Interviewer: The target is a YjbF family lipoprotein from Vibrio panuliri: MLFYTKYALLLLSVMTMGGCSQKFSDINATLNEALFGLPDVPISKQSVQSIPYASIKVNLNDGPSIVMVLAFADTDPVSGQVMLKWMSEDGAMLVTQNGRIIKTLNLYDANLLHIELPSTIYEGKSYELSYDAFYDWQPGYSYSQKASVTSKALEKSTITSYIWNKETTLIEETVEFIDLGIKHQNQYYYDTNNTVVKSNQWLVPNKLNIKYELLKPYHE

The starting minibinder is: MSEERERFIEGLKEKLGKDPEILEELEEVLRENEDEDAEEVFLAVARRFPGKLNEIIDAMQAARR

Backbone model:
């Protein structure tokens, strides 16, 4: 199979010293039949079109790409905002609200438990905001960790994906965790309908970074 | 417990329960999560049966209709 040949040969040369080429081949395969009934092939236009759910491509800590599917949604009873619940093959979950990851479940090394955000971030159309946020994460008894957040609009660009092409505005968010003295930058790419189609988000300082890109959009 | 949880479990048994080995394992997961809500049951079942995620999602979506 041509699409595995280059990668398999590289992995095989490394793995002959380590003993398990099949395991590395499985790790680098795209989402496979076990999760979606799809062939074991790389992500392509055809494989994305075949996914029966809305889906995102996710990289954890710059690791290999995985596909997560929208399993269901809830409405936050306090804010009225929709919470989307994305599932991976191995049972990890991301919860997004307006494209921001607000909670993770069943990730290996660290999880975001909660972010307290001021309601004012949902009320205006300005991308140039300044506010405080409070993060809870595991491990390490890390509750109500204060972050100073500022954001600004950067340039517009066109993003091309497997089955869509969209004009976007890049919003860069600087998050400083005050007590830790750690500063990170997040990126959100908003389409013209104010939907986040691509993002890079630090959720636990120095421990959990998640990038995602929309694969298959949700439609009725 | 909740109506959603009961419908979800019923759907799981319908979709997965025709294989006796899977049904036995499913019932074990359900016992381990007896006091959990539908979402926690969903997460536990998805972790136990990684090859069945489509069926599990379909059962959850049906329970919410």
């Amino acid at each position: 199979m041509l699409f595995y040949t280059k990668y398999a040969l590289l992995l095989l040369s490394v793995m002959t010293m380590g003993g398990c080429s099949q395991k590395f081949s499985d790790i680098n395969a795209t989402l496979n039949e076990a999760l979606f009934g799809l062939p074991d092939v790389p992500i392509s236009k055809q494989s994305v079109q075949s996914i029966p759910y809305a889906s995102i491509k996710v990289n954890l800590n710059d690791g290999p790409s995985i596909v997560m599917v929208l399993a269901f949604a809830d409405t936050d009873p306090v804010s009225g905002q929709v919470m989307l619940k994305w599932m991976s093959e191995d049972g990890a979950m991301l919860v997004t609200q307006n494209g921001r990851i607000i909670k993770t479940l069943n990730l290996y090394d660290a999880n975001l438990l909660h972010i307290e955000l001021p309601s004012t971030i949902y009320e205006g159309k300005s991308y140039e905001l300044s506010y405080d946020a409070f993060y809870d994460w595991q491990p390490g008894y890390s509750y109500s960790q204060k972050a100073s957040v500022t954001s600004k609009a950067l340039e517009k660009s066109t993003i091309t994906s497997y089955i869509w092409n969209k004009e976007t505005t890049l919003i860069e968010e600087t998050v400083e965790f005050i007590d830790l003295g750690i500063k990170h930058q997040n990126q959100y790419y908003y389409d013209t309908n104010n939907t986040v189609v691509k993002s890079n988000q630090w959720l636990v300082p120095n421990k959990l970074n998640i990038k995602y890109e929309l694969l298959k959009p949700y439609h009725e | 417990m909740s109506e959603e949880r009961e419908r979800f479990i019923e759907g799981l048994k319908e979709k997965l329960g025709k294989d006796p080995e899977i049904l036995e394992e499913l019932e074990e997961v359900l016992r381990e999560n007896e006091d959990e809500d539908a979402e926690e049951v969903f997460l536990a079942v998805a972790r136990r049966f990684p090859g069945k995620l489509n069926e599990i999602i379909d059962a959850m979506q049906a329970a919410r209709r």

Designer: All the structures and binding effects we discuss are computed predictions, and none is a measurement.

Interviewer: What does E39I+D58N do to the binder?

Designer: Predicted affinity falls, and the variant has no reliable placement. Binder E39 forms a salt bridge with target K85, while D58 hydrogen-bonds to target Y53. Isoleucine cannot keep that bridge and asparagine removes another charge, so either edit could be responsible.

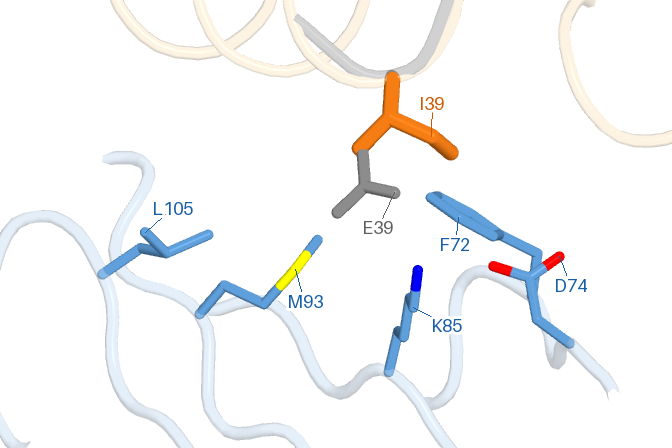
E39I near target F72, D74 and K85, with the old side chain gray, the new one orange and target residues blue. In every panel, a dashed line is a polar contact in that particular model; a bond that most other predictions lack is treated as absent in the text.

Interviewer: And F42K+I57W?

Designer: Predicted affinity falls sharply, leaving no trustworthy pose. Binder F42 rests against target A71, F72 and M87, and I57 against target Y53 and A71. A charge on that greasy patch probably fits badly, as may the bulky tryptophan.

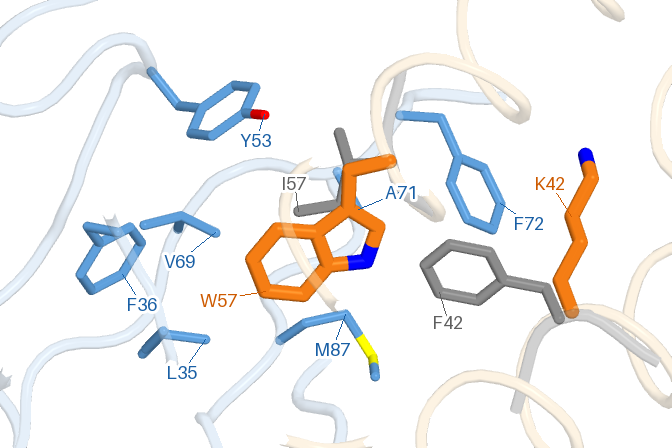
F42K and I57W beside target Y53, A71, F72 and M87.

Interviewer: What about A46V+N54G+I57V?

Designer: Predicted affinity rises greatly, making this the best design so far. Binder V46 sits against target M87, which alanine only grazed. G54 gives up asparagine's contact with target F36 but keeps the backbone hydrogen bond to Y53, and V57 still meets Y53 and A71. Binder G51 gains a backbone hydrogen bond to target E89. The helices may seat more snugly, though no single edit can take the credit.

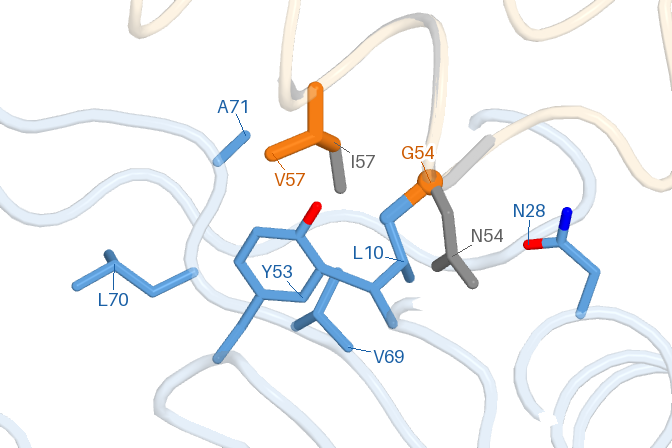
N54G and I57V near target Y53, V69 and A71.

Interviewer: Building on that, P50Y+G51Q?

Designer: There is a steep fall in predicted affinity, with no dependable pose. Both residues belong to the binder loop facing target E89. Proline and glycine shape tight turns, so larger replacements may distort or crowd this one.

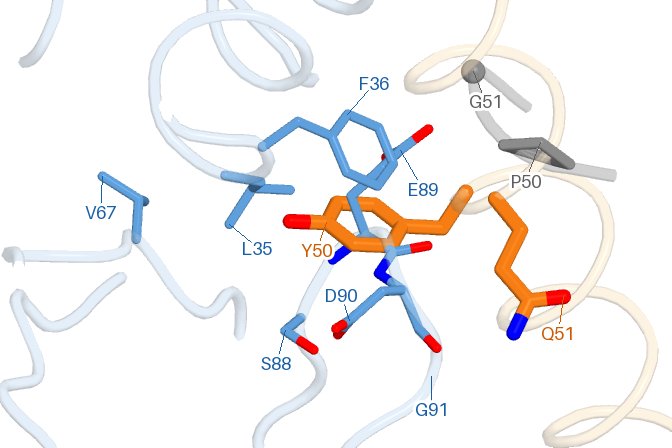
P50Y and G51Q by target S88, E89 and D90.

Interviewer: How does F42A+L43F+E55D fare?

Designer: Predicted affinity falls. Binder A42 only brushes target F72, surrendering most of phenylalanine's contact, and F43 meets target G91 where leucine met M87. Position 55 has no lasting contact either way. Hydrogen bonds to target E89 and A71 also disappear. The new ring apparently fails to make up for the lost one.

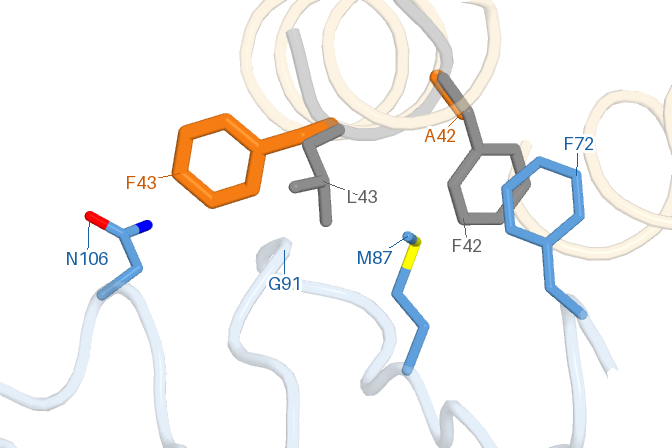
F42A and L43F near target F72, M87 and G91.

Interviewer: Next, R47K+P50L+D58T?

Designer: Predicted affinity falls a long way, and the placement becomes uncertain. Binder R47 and P50 make only glancing contacts, while D58 hydrogen-bonds to target Y53. Losing that bond or altering the loop could explain it.

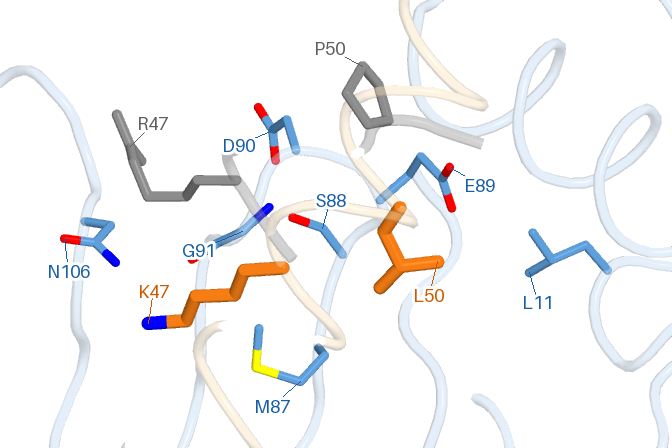
R47K and P50L near target E89, D90 and N106.

Interviewer: What happens with R5K+L43I?

Designer: Predicted affinity rises, and this becomes the best design so far. Binder position 5 stays off the target. I43 lies against target M93 instead of M87, and binder R47 settles onto target G91. The branched side chain plausibly suits this hydrophobic spot, although it isn't tested alone.

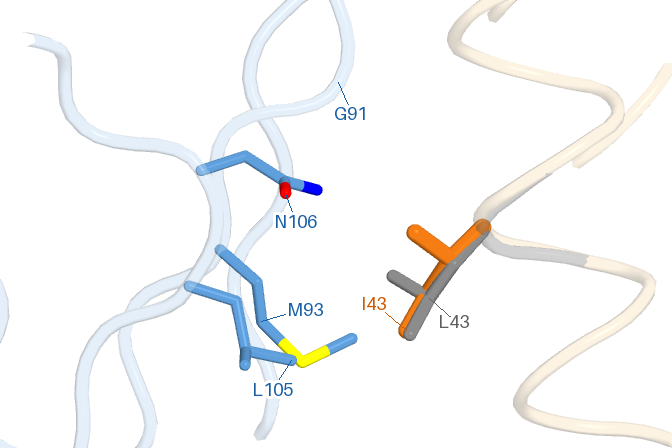
L43I beside target G91, M93 and L105.

Interviewer: From there, R47P+P50G?

Designer: Predicted affinity holds about level, so the edits aren't kept. The binder shifts, with P47 still against target G91 but without arginine's hydrogen bond to target N106. G50 skims target E89, as proline did. Neither original side chain seems indispensable.

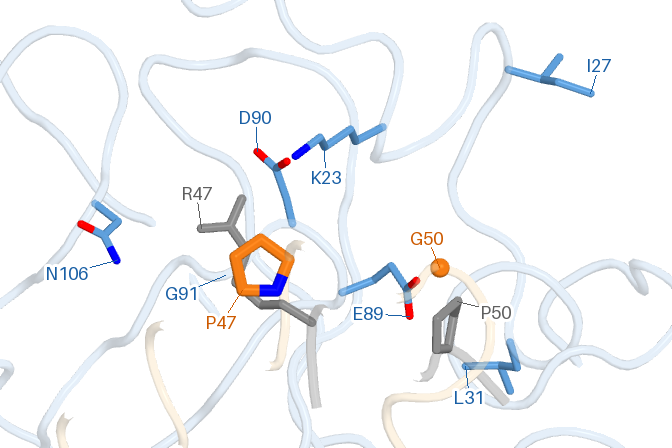
R47P and P50G near target E89, G91 and N106.

Interviewer: And G11A+K52F+Q61R?

Designer: Predicted affinity is essentially unchanged, and we keep the best design so far. In a shifted pose, binder F52 picks up target N28, while A11 remains off the interface. R61 leans on target Y53 and keeps glutamine's hydrogen bond to the L70 backbone, but loses the one to A71. Gains and losses may cancel.

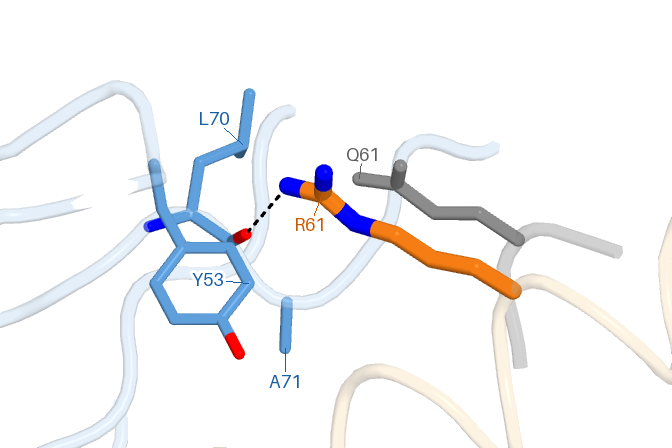
Q61R beside target Y53, L70 and A71.

Interviewer: What comes of G51F+V57A?

Designer: A large fall in predicted affinity, and no convincing pose. Phenylalanine may crowd the binder loop near target E89, while alanine may be too short to fill valine's place against target Y53 and A71.

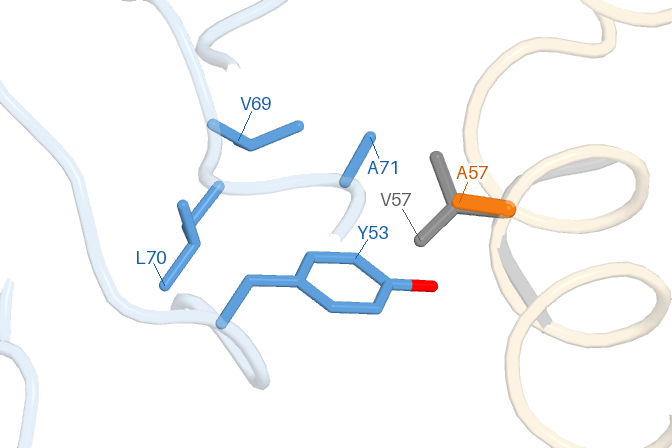
V57A facing target Y53, V69 and A71.

Interviewer: How about L53M+R64E?

Designer: Predicted affinity falls steeply. The pose changes, and binder M53 meets target L35 and F36 in place of leucine's partners V69, M87 and E89. E64 keeps the hydrogen bond to target A73's backbone, but replaces the salt bridge to target D74 with a like charge. Both the repulsion and the displaced packing could hurt.

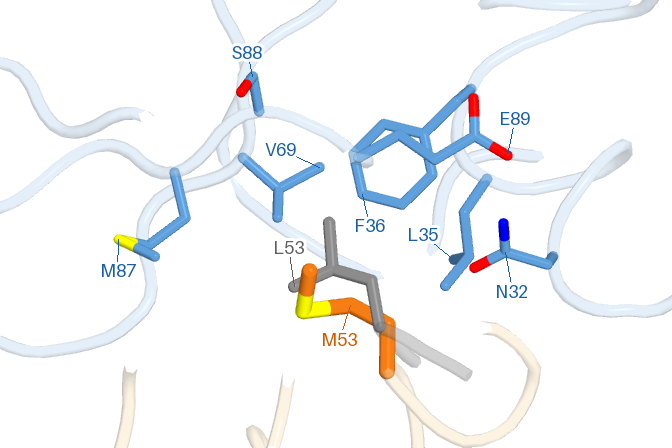
L53M among target L35, F36, V69 and M87.

Interviewer: And L53P+D58Y?

Designer: Predicted affinity falls heavily, with no credible placement. Proline removes the binder leucine that covers target V69 and M87, and may disturb the fourth helix. Tyrosine is probably too large to reproduce D58's hydrogen bond to target Y53.

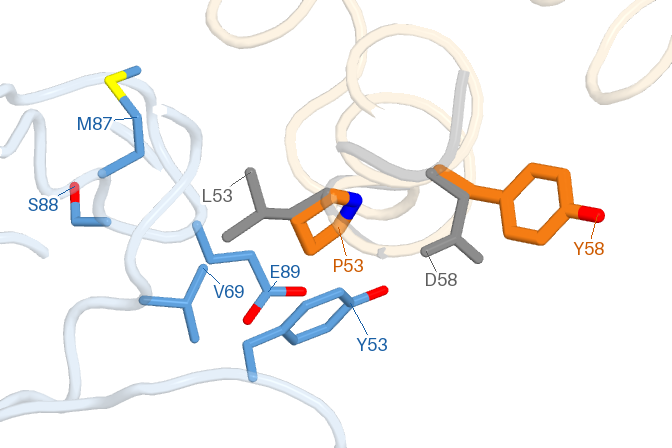
L53P and D58Y near target Y53, V69 and M87.

Interviewer: What does R47Q+V57Y give?

Designer: Much lower predicted affinity. Binder Q47 keeps the hydrogen bond to target N106 but loses arginine's packing. Y57 adds contact with target V69 and a hydrogen bond to the L70 backbone, yet binder G54, Q61 and R64 lose hydrogen bonds to target Y53, L70 and A73. The ring may wedge the helix away, costing more than it adds.

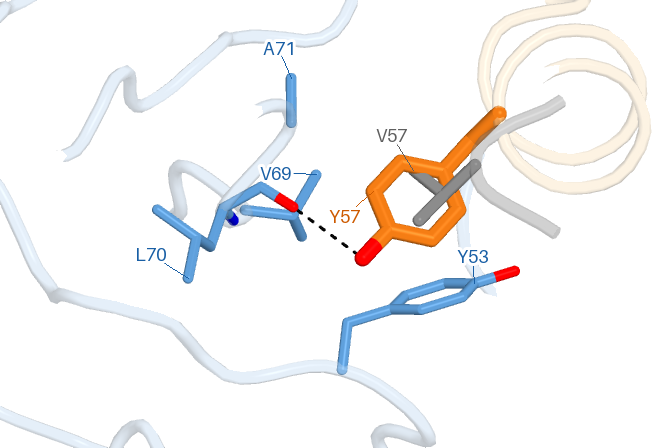
V57Y against target Y53, V69, L70 and A71.

Interviewer: What about E21Y+R64N?

Designer: Predicted affinity falls. Binder position 21 has no stable target contact before or after. The pose moves, and the short N64 hardly reaches target F72, losing both the A73 hydrogen bond and the D74 salt bridge. That is the likelier cause.

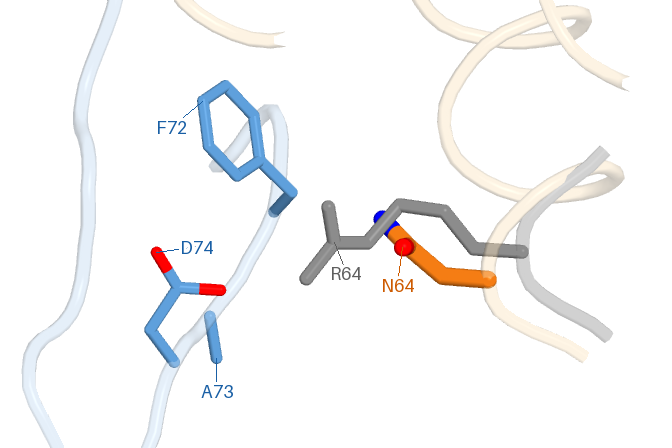
R64N near target F72, A73 and D74.

Interviewer: And F42L+V46A+R47E?

Designer: Here predicted affinity falls. Binder L42 retains target F72 and M87 but loses A71, and A46 only grazes M87. E47 drops the hydrogen bond to target N106 and brings a negative charge near target D90. Thinner packing and repulsion may both contribute.

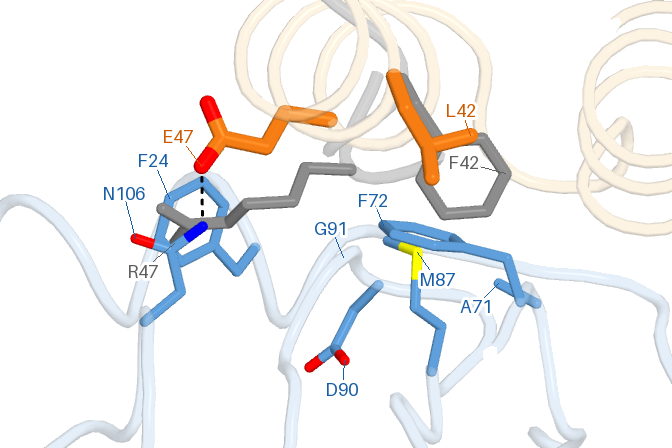
F42L and R47E near target F72, M87, D90 and N106.

Interviewer: Which design comes out best overall?

Designer: The one carrying R5K+L43I+A46V+N54G+I57V, with a confidently modelled interface and predicted affinity far above the start: MSEEKERFIEGLKEKLGKDPEILEELEEVLRENEDEDAEEVFIAVVRRFPGKLGEIVDAMQAARR

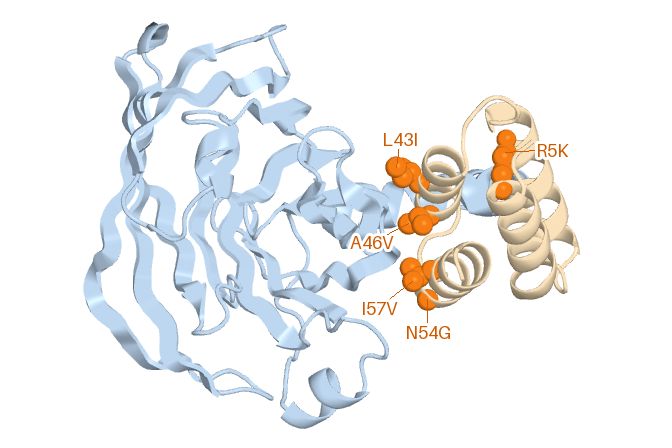
The final complex, with the target pale blue, the binder pale orange and side chains that differ from the start as orange spheres.

Interviewer: So what does this target want from a binder?

Designer: The predictions favor hydrophobic side chains from the third and fourth helices covering target V69, A71, F72, M87 and M93. That means an aromatic F42, branched I43 and V46, L53 and M60. Position 57 appears to need a medium size such as valine, since variants with alanine or large rings there all lose ground.

Around that core, they favor a small G54 and polar partners: binder E39 for target K85, D58 for Y53, Q61 for the backbone at L70 and A71, and a long, positive R64 for D74. Positions 47 and 61 tolerate some change.

Because the edits come in groups, individual preferences remain inferences. Still, the predictions argue against bulk at binder loop positions 50 and 51, a smaller or charged residue at 42, replacing L53 or D58, and acidic side chains facing target D74 from position 64 or D90 from position 47.